# Reading the interface between an antibody and a peptidase C39-like protein

The target was a peptidase C39-like domain-containing protein from Streptomyces.

Target sequence: MIRGMVYAPFAEYARAEHGVDAEVHRDLTVGEIVELLDGGRQVIASVHYEIRRPHRPAPGRGGHLVLLTRRTAEGLLHFHNPSGIDADTRTAELPTDRFEPFFAGRGVSLP

Starting antibody Fv, with the heavy chain (HC) and light chain (LC) each numbered sequentially: VH: QVQLVQSGAEVKKPGASVKVSCKASGYTFLDFYMHWVRQAPGQGLEWIGKIAARDGRTHFNQKFEDRATLTVDRSTSTVYMELSSLRSEDTAVYYCAKPLPFYLAYWGQGTTVTVSS VL: DIQMTQSPSSLSASVGDRVTITCRTSGNIRRKLAWYQQKPGKAPKLLIYNANTLADAVPSRFSGSGSGTDYTLTISSLQPEDFATYYCQHYYSDPRTFGGGTKVEIK

Computed backbone of the complex, before any changes:
């Protein structure tokens, strides 16, 4: 659980139960996230829990899941964080260089 | 307009090393891998490996892992591929390529490396 | 490692012919397959990605199909500028591997 070992079961569940073409990614860059989003896919990404406080230094990478949904017109990553401190932080928009220090490189892309 | 501009042709003797550069422009350099592929005369394409520009993490084709080194100069947006202990069969055109996001969409012009005694 | 078997290794055809090139993989690559065209002295040029999606500015006479382990590149009406070597490549996993190539010669 601590190492994010749930990605493959999520992908298999999504394919088996809902017919969703989920793909596991093990070593993504933030640029690959951008191009997945621009191509119309969403990304469940492993990030550090403290991404809810994105202006602070990242204590590490991974251990928590967020759903990246799109790139804004300004080029920011838009994502849902169920562990946001308040309603405003449960939906967040960050530039790639603020997202990257929290990002483990692991995730699942969805159509 | 993504551009990948490679260093010029090299002639080397067996046992030497070669270092090929690939200068990138037209995209956010730090956010992507750069891939390296080679092609021996009259032969097909062979993937060497890739490097993440931001942190320098690498993945190699096992065939090259012992002899190939990939490095990055972030200040000049340049990736380097070094191949050591050269043999005549290393004579090839060496390409850098940028993925989009995973298939290789943009290619450098190629760098011919000739290894002869 | 996933091996790519491309056939034929060469072919000759007339302008206007329908040309079919196949690529068979040693494991399921879930349509993570690209086709490249390469002319002598030039870098490879992307034609098709995700097995069946045309890259920008590629003529519609090129098409791709397939899934699982069997993939096909088709040129519906061969043109003189289509003289080249064609390669398939998977990007399902590392290492990336290429097919051996198909040299297309115009009669």
């Amino acid at each position: 659980m601590i190492r994010g070992m749930v990605y493959a079961p999520f992908a298999e569940y999504a394919r088996a139960e809902h017919g969703v073409d989920a793909e596991v990614h093990r070593d993504l860059t933030v640029g690959e996230i951008v191009e997945l989003l621009d191509g119309g896919r969403q990304v469940i990404a492993s990030v550090h829990y403290e991404i809810r406080r994105p202006h602070r230094p990242a204590p590490g990478r991974g251990g928590h899941l967020v759903l990246l949904t799109r790139r804004t017109a300004e080029g920011l990553l838009h994502f849902h964080n169920p562990s946001g401190i308040d309603a405003d932080t449960r939906t967040a928009e960050l530039p790639t260089d603020r997202f990257e220090p929290f990002f483990a490189g692991r995730g699942v892309s969805l159509p | 307009q993504v551009q990948l501009v490679q260093s010029g042709a090299e002639v080397k003797k067996p046992g030497a090393s070669v270092k090929v550069s690939c200068k990138a422009s037209g995209y956010t350099f730090l956010d992507f891998y750069m891939h390296w592929v080679r092609q021996a005369p009259g032969q097909g394409l062979e993937w060497i490996g890739k490097i993440a520009a931001r942190d320098g993490r690498t993945h190699f084709n096992q065939k090259f892992e012992d002899r190939a080194t990939l490095t990055v100069d972030r200040s000049t947006s340049t990736v380097y591929m070094e191949l050591s202990s050269l043999r005549s069969e290393d004579t090839a055109v060496y390409y850098c390529a940028k993925p989009l996001p995973f298939y290789l969409a943009y290619w450098g012009q190629g760098t011919t490396v000739t290894v002869s005694s | 490692d996933i091996q790519m078997t491309q056939s034929p290794s060469s072919l000759s055809a007339s302008v206007g012919d329908r040309v079919t090139i196949t690529c068979r993989t040693s494991g399921n690559i879930r349509r993570k397959l690209a086709w490249y065209q390469q002319k002598p002295g030039k870098a490879p040029k992307l034609l098709i990605y995700n097995a069946n999606t045309l890259a920008d500015a590629v003529p519609s006479r090129f098409s791709g199909s397939g899934s699982g382990t069997d993939y096909t590149l088709t040129i519906s009406s061969l043109q003189p500028e289509d003289f080249a070597t064609y390669y398939c490549q998977h990007y399902y996993s590392d290492p990336r591997t290429f097919g051996g190539g198909t040299k297309v010669e115009i009669k």

All structures here were computed, and effects on binding were estimated from those models rather than measured.

## The first light-chain loop

The first variant changed R to Y at LC position 30 and scored far below the starting design, which served as the reference. The arginine had formed salt bridges with the target's D21 and E23, while sitting near the like charge of its R15. Tyrosine made no lasting contact with the target. It apparently gave up the attraction to the acidic residues and found nothing to compensate.

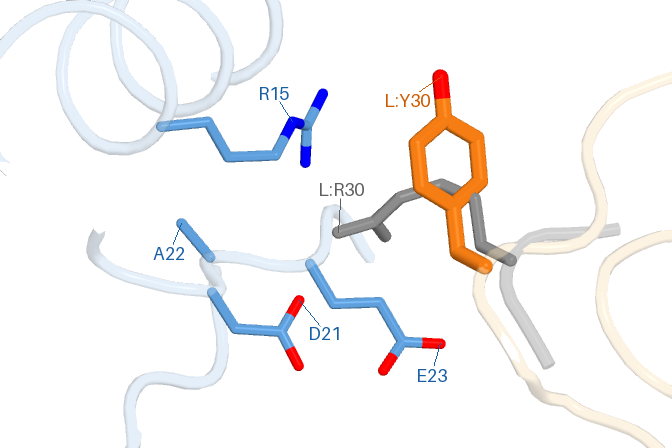
R to Y at LC position 30, with the old side chain in gray, the new one in orange and target residues R15, D21, A22 and E23 in blue. The close-ups each come from a single predicted structure, whose polar contacts are dashed; some don't hold up in repeat predictions, and the text doesn't count them.

With R to F at LC position 30, the design scored about level with the reference. Phenylalanine also lost the salt bridges, but it rested against the target's R15. An aromatic ring can interact favorably with arginine, so trading repulsion for packing may have offset the loss. The contacts did not reveal why tyrosine failed to do the same. The reference kept LC R30.

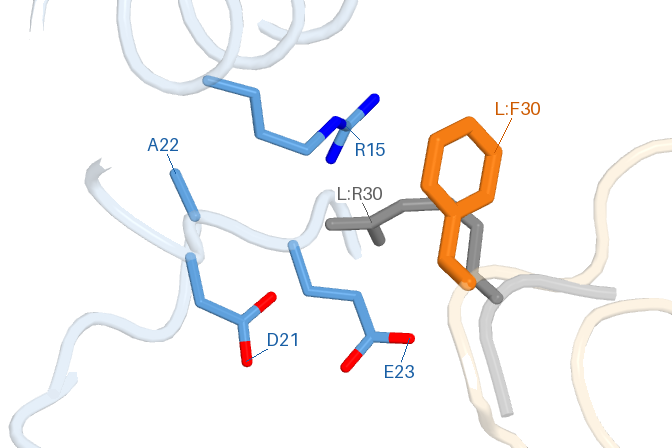
R to F at LC position 30, shown with target residues R15, D21, A22 and E23.

## The heavy-chain loops and the target's D27 to E35 stretch

A replacement of L to R at HC position 100, in the third heavy-chain loop, was predicted to bind better. Leucine had packed against the target's E35, whereas arginine only grazed it, so direct contact did not account for the gain. A positive charge may have suited this acidic neighborhood even without a salt bridge. This variant became the reference.

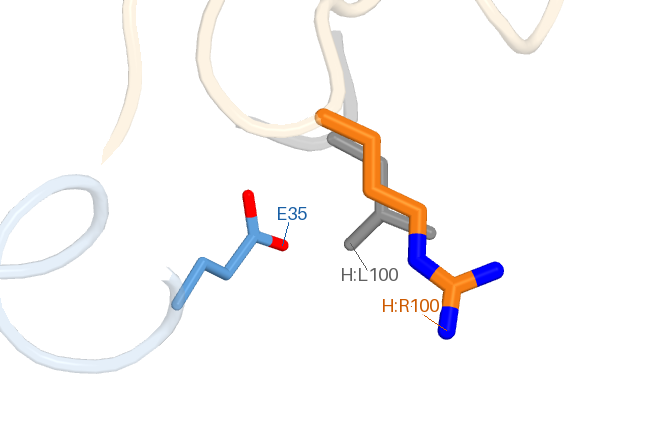
L to R at HC position 100, shown with target residue E35.

In the first heavy-chain loop, Y to L at HC position 33 scored far below the new reference. Tyrosine had hydrogen-bonded to the backbone of the target's D27 and lain against T29 and E32. Leucine kept only the contact with T29. Shorter and entirely nonpolar, it probably lacked both the reach and the hydrogen-bond donor that this site rewarded.

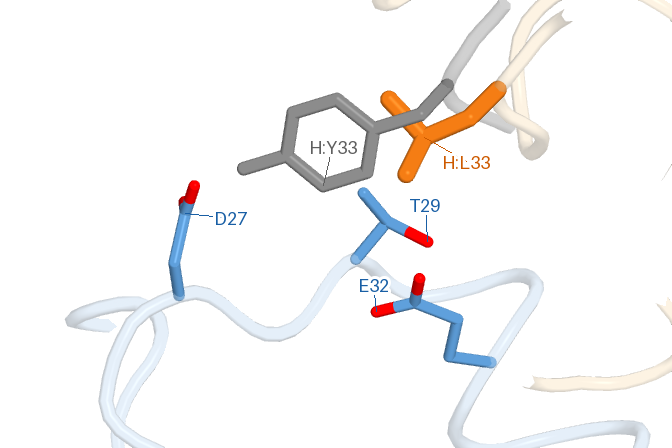
Y to L at HC position 33, with target residues D27, T29 and E32.

Next door, F to G at HC position 32 was predicted to bind much worse. The phenylalanine ring had covered G31 and E35 on a target helix, while glycine merely brushed the target's T29. Because the target's G31 has no side chain, it offers a flat spot where a ring can lie close to the helix. Removing the ring likely left that spot uncovered, and glycine may also have loosened the loop.

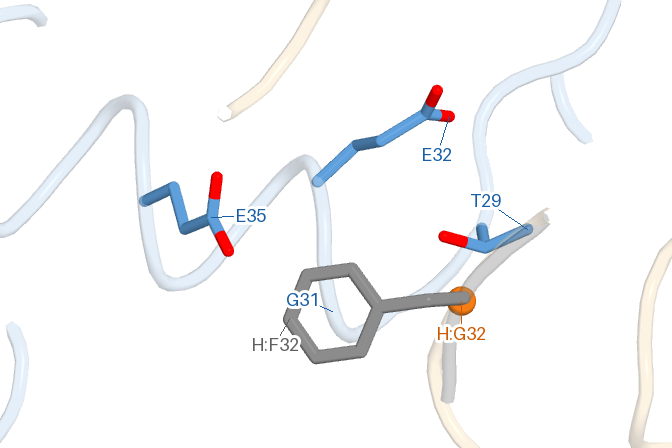
F to G at HC position 32, with target residues T29, G31, E32 and E35.

The variant with R to Y at HC position 57, in the second heavy-chain loop, scored far below the reference. Arginine had packed against the target's D27, formed a salt bridge with it and donated a hydrogen bond to the backbone of L28. Tyrosine retained just the packing, and nearby HC H59 lost its own hydrogen bond and packing with D27. A neutral ring seemed a poor substitute for a group that could engage a carboxylate and a backbone carbonyl together.

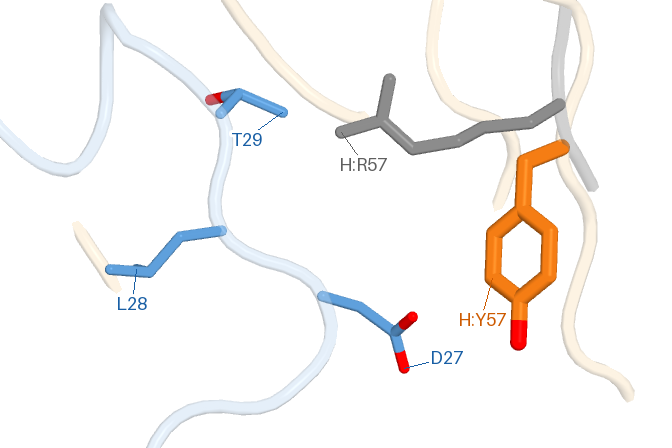
R to Y at HC position 57, with target residues D27, L28 and T29.

Changing F to H at HC position 32 gave a design that scored above the reference. Histidine lay against the target's G31 and E35 just as phenylalanine had, so the contact partners alone did not explain the difference. Plausibly, it preserved the flat shape while offering a more polar ring to the neighboring glutamate. HC H32 joined HC R100 in the reference.

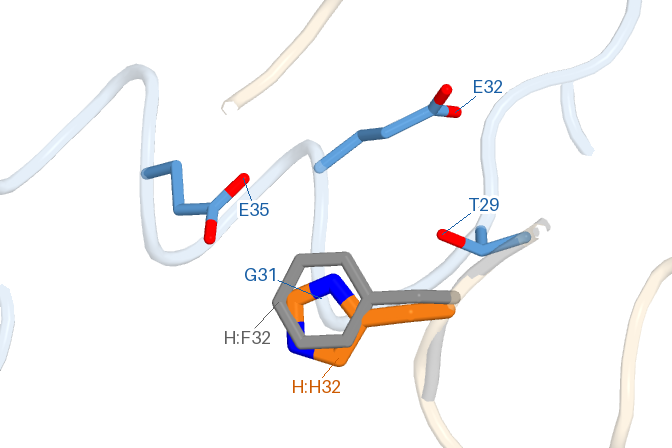
F to H at HC position 32, with target residues T29, G31, E32 and E35.

## Side chains along the target helix

In the third heavy-chain loop, F to R at HC position 102 was predicted to bind far worse. Phenylalanine had nestled among the target's H25, L28, E32 and L36, and arginine exchanged all of that for a salt bridge with E32. Elsewhere, HC Y33 gained packing against the target's D27, HC R57 lost it, and LC R30 lost its salt bridge to D21. Even on an acidic target, a new charge pair apparently could not pay for abandoning a partly hydrophobic patch.

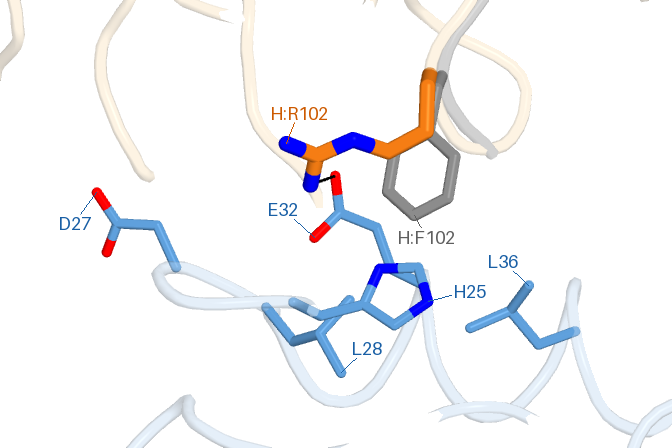
F to R at HC position 102, with target residues H25, D27, L28, E32 and L36.

The replacement of H to Q at HC position 32 scored far below the reference. Glutamine formed a hydrogen bond with the target's E35 but did not reproduce histidine's packing against G31 and E35. This suggested that polarity alone was not enough, and that the flat face of the ring mattered more than the added bond.

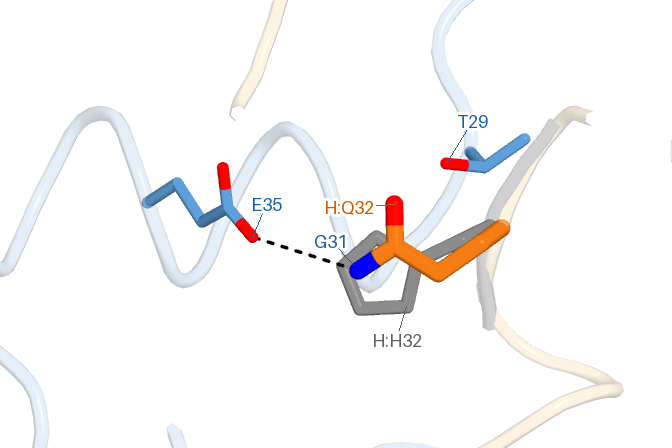
H to Q at HC position 32, with target residues T29, G31 and E35.

With F to I at HC position 102, predicted binding was much worse. The antibody could not be placed on the target with confidence, so there were no reliable new contacts to compare with phenylalanine's hold on the target's H25, L28, E32 and L36. Isoleucine is hydrophobic too, but it is shorter and branched, and may have been unable to span the patch.

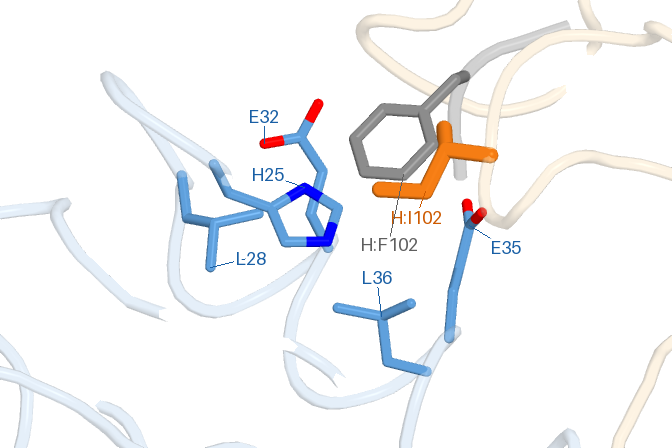
F to I at HC position 102, with target residues H25, L28, E32, E35 and L36.

A variant carrying F to Y at HC position 102 also scored far below the reference. Tyrosine stayed against the target's H25 and L28 and added a hydrogen bond to H25, but it lost touch with E32 and L36. HC R57 also stopped packing against the target's D27. Accommodating the hydroxyl may have shifted the ring away from the helix, a large price for so small a chemical change.

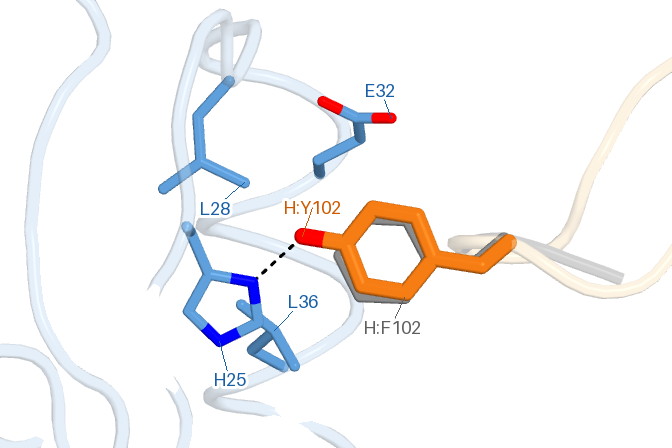
F to Y at HC position 102, with target residues H25, L28, E32 and L36.

Back in the first heavy-chain loop, H to T at HC position 32 was predicted to bind far worse. Threonine gave up the packing against the target's G31 and E35 and only skimmed T29. In addition, HC D55 came near the like charge of the target's E100, and HC R57 lost its packing against D27. Together with glycine and glutamine, threonine pointed to a need for an aromatic ring here, perhaps partly to keep the neighboring loop in register with the target.

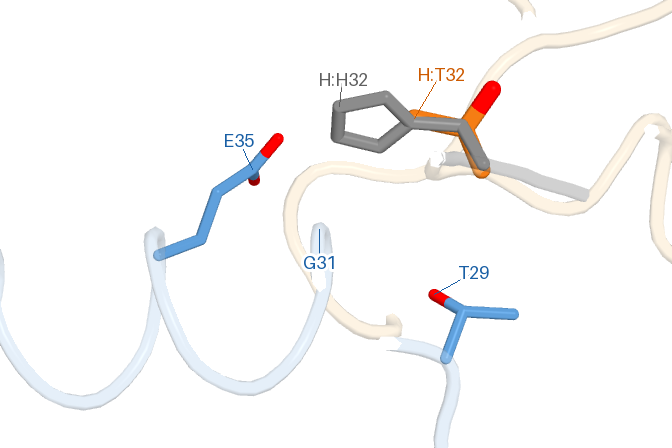
H to T at HC position 32, with target residues T29, G31 and E35.

## The third light-chain loop

Changing Y to R at LC position 92 produced a variant that scored far below the reference. Tyrosine had made no persistent contact with the target. Arginine made glancing contact with the target's T29, and the whole antibody docked differently. These contacts did not explain the drop, though the tyrosine may have helped support the surrounding loops. A residue without a partner on the target was not necessarily free to change.

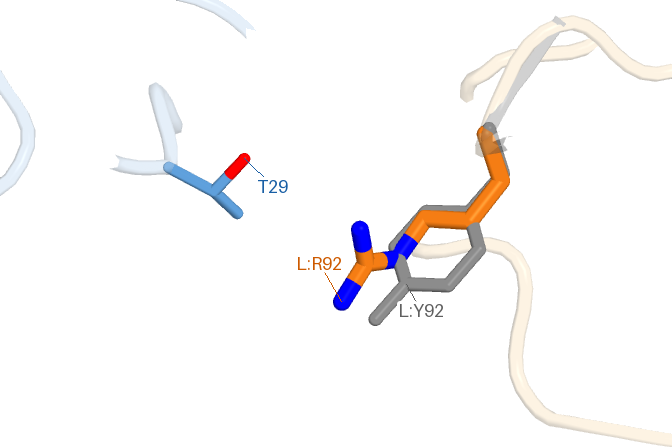
Y to R at LC position 92, with the old binder overlaid on the new pose and target residue T29 drawn.

## Around the target's D27, E32 and E35

The variant with Y to R at HC position 33 was predicted to bind better. In the reference, tyrosine had hydrogen-bonded to the backbone and side chain of the target's D27 and packed against T29 and E32. Arginine preserved the backbone bond and the packing while forming salt bridges with D27 and E32. HC H59 lost its hold on D27, and HC F102 no longer reached the target's L36, but bridging the acidic residues appeared to outweigh those losses. HC R33 was carried into the reference.

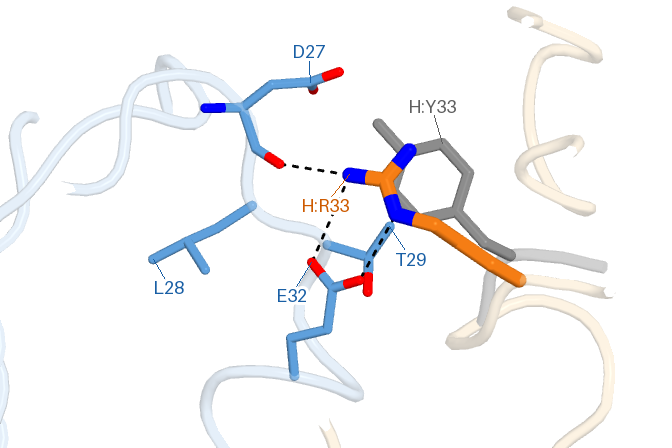
Y to R at HC position 33, with target residues D27, L28, T29 and E32.

From there, R to L at HC position 33 scored far below the reference. The salt bridges, backbone hydrogen bond and packing of arginine all disappeared, and the antibody settled into another orientation, with leucine against the target's E35. Leucine had now fared poorly in place of either tyrosine or arginine, strengthening the inference that this position needed a long side chain able to donate hydrogen bonds.

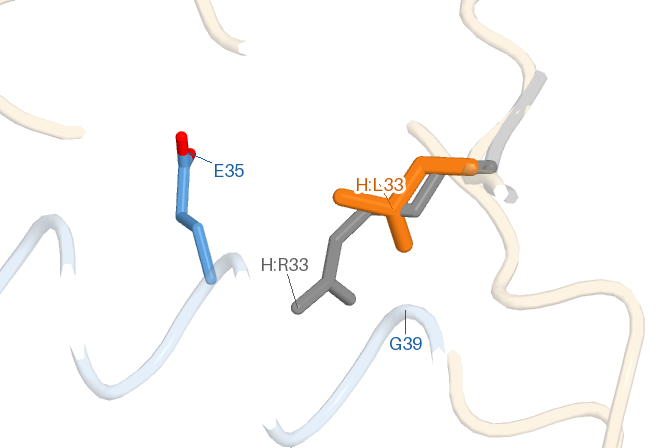
R to L at HC position 33, with the old binder overlaid on the new pose and target residues E35 and G39 drawn.

A replacement of R to N at HC position 100 left predicted binding essentially unchanged. Arginine by now packed against the target's E35, and asparagine did likewise, while HC H32 gained a hydrogen bond to that glutamate. A positive charge therefore did not seem essential. The earlier gain over leucine may have come from placing a polar residue beside E35, or the new hydrogen bond may have made up for the lost charge. The reference kept HC R100.

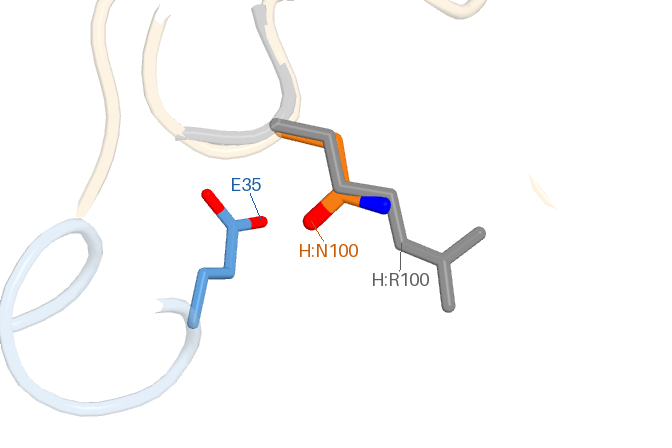
R to N at HC position 100, with target residue E35.

Tried again with HC H32 and HC R33 in place, R to Y at HC position 57 scored below the reference. The salt bridge to the target's D27 and the hydrogen bond to the L28 backbone were lost, and tyrosine scarcely reached D27. The penalty was smaller than before, possibly because HC R33 now offered D27 another positive partner, although that was not the only difference between the backgrounds.

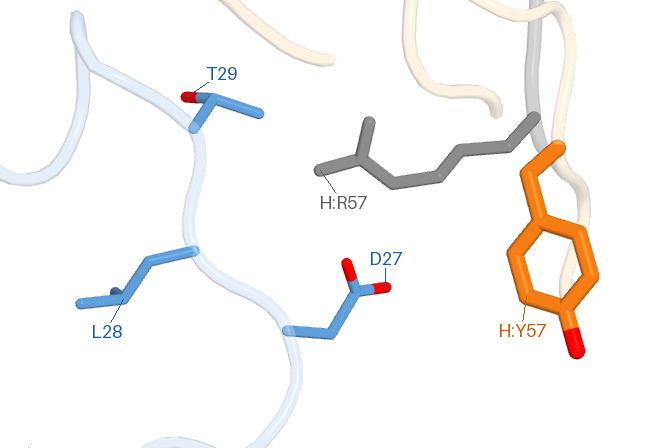
R to Y at HC position 57, shown with target residues D27, L28 and T29.

## The whole interface

The best design overall combined L to R at HC position 100, F to H at HC position 32 and Y to R at HC position 33. It was predicted to bind far better than the starting antibody, and its interface was modelled with confidence.

Final sequence: VH: QVQLVQSGAEVKKPGASVKVSCKASGYTFLDHRMHWVRQAPGQGLEWIGKIAARDGRTHFNQKFEDRATLTVDRSTSTVYMELSSLRSEDTAVYYCAKPRPFYLAYWGQGTTVTVSS VL: DIQMTQSPSSLSASVGDRVTITCRTSGNIRRKLAWYQQKPGKAPKLLIYNANTLADAVPSRFSGSGSGTDYTLTISSLQPEDFATYYCQHYYSDPRTFGGGTKVEIK

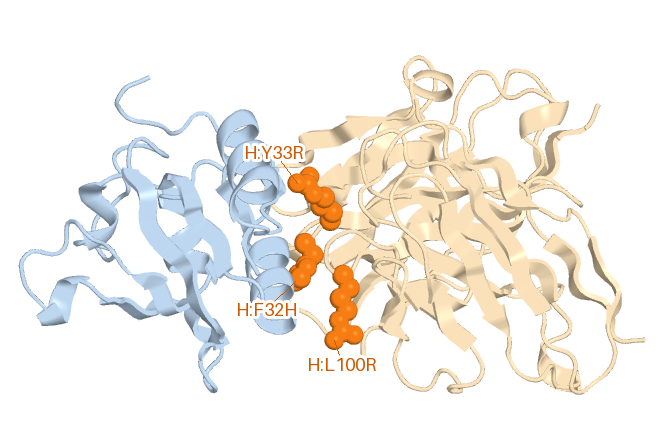
The final complex, with the target in pale blue, the binder in pale orange and the side chains that differ from the start as orange spheres.

The predictions favored a binder that met the target's acidic surface with well-placed positive charges. At the center, arginine was preferred at HC positions 33 and 57, where it paired with the target's D27 and hydrogen-bonded to the backbone, with HC R33 also reaching E32. Around this core, the final model showed salt bridges from HC R54 to the target's E100, HC K98 to E35, LC K32 to E23 and LC R30 to D21, although phenylalanine did about as well at LC position 30. HC D31, which was never varied, hydrogen-bonded with the target's T29, G31 and T96.

Shape mattered alongside charge. The models favored a flat ring at HC position 32 over the target's G31 and E35, with histidine ahead of phenylalanine. At HC position 102, phenylalanine against the target's H25, L28 and E32 outdid every alternative tried. HC position 100 was more permissive, accepting either arginine or asparagine beside E35.

The predictions argued against leucine at HC position 33, tyrosine at HC position 57 or LC position 30, and arginine at LC position 92. They also consistently disfavored giving up ring packing at HC positions 32 and 102, even when a new hydrogen bond or salt bridge came in exchange.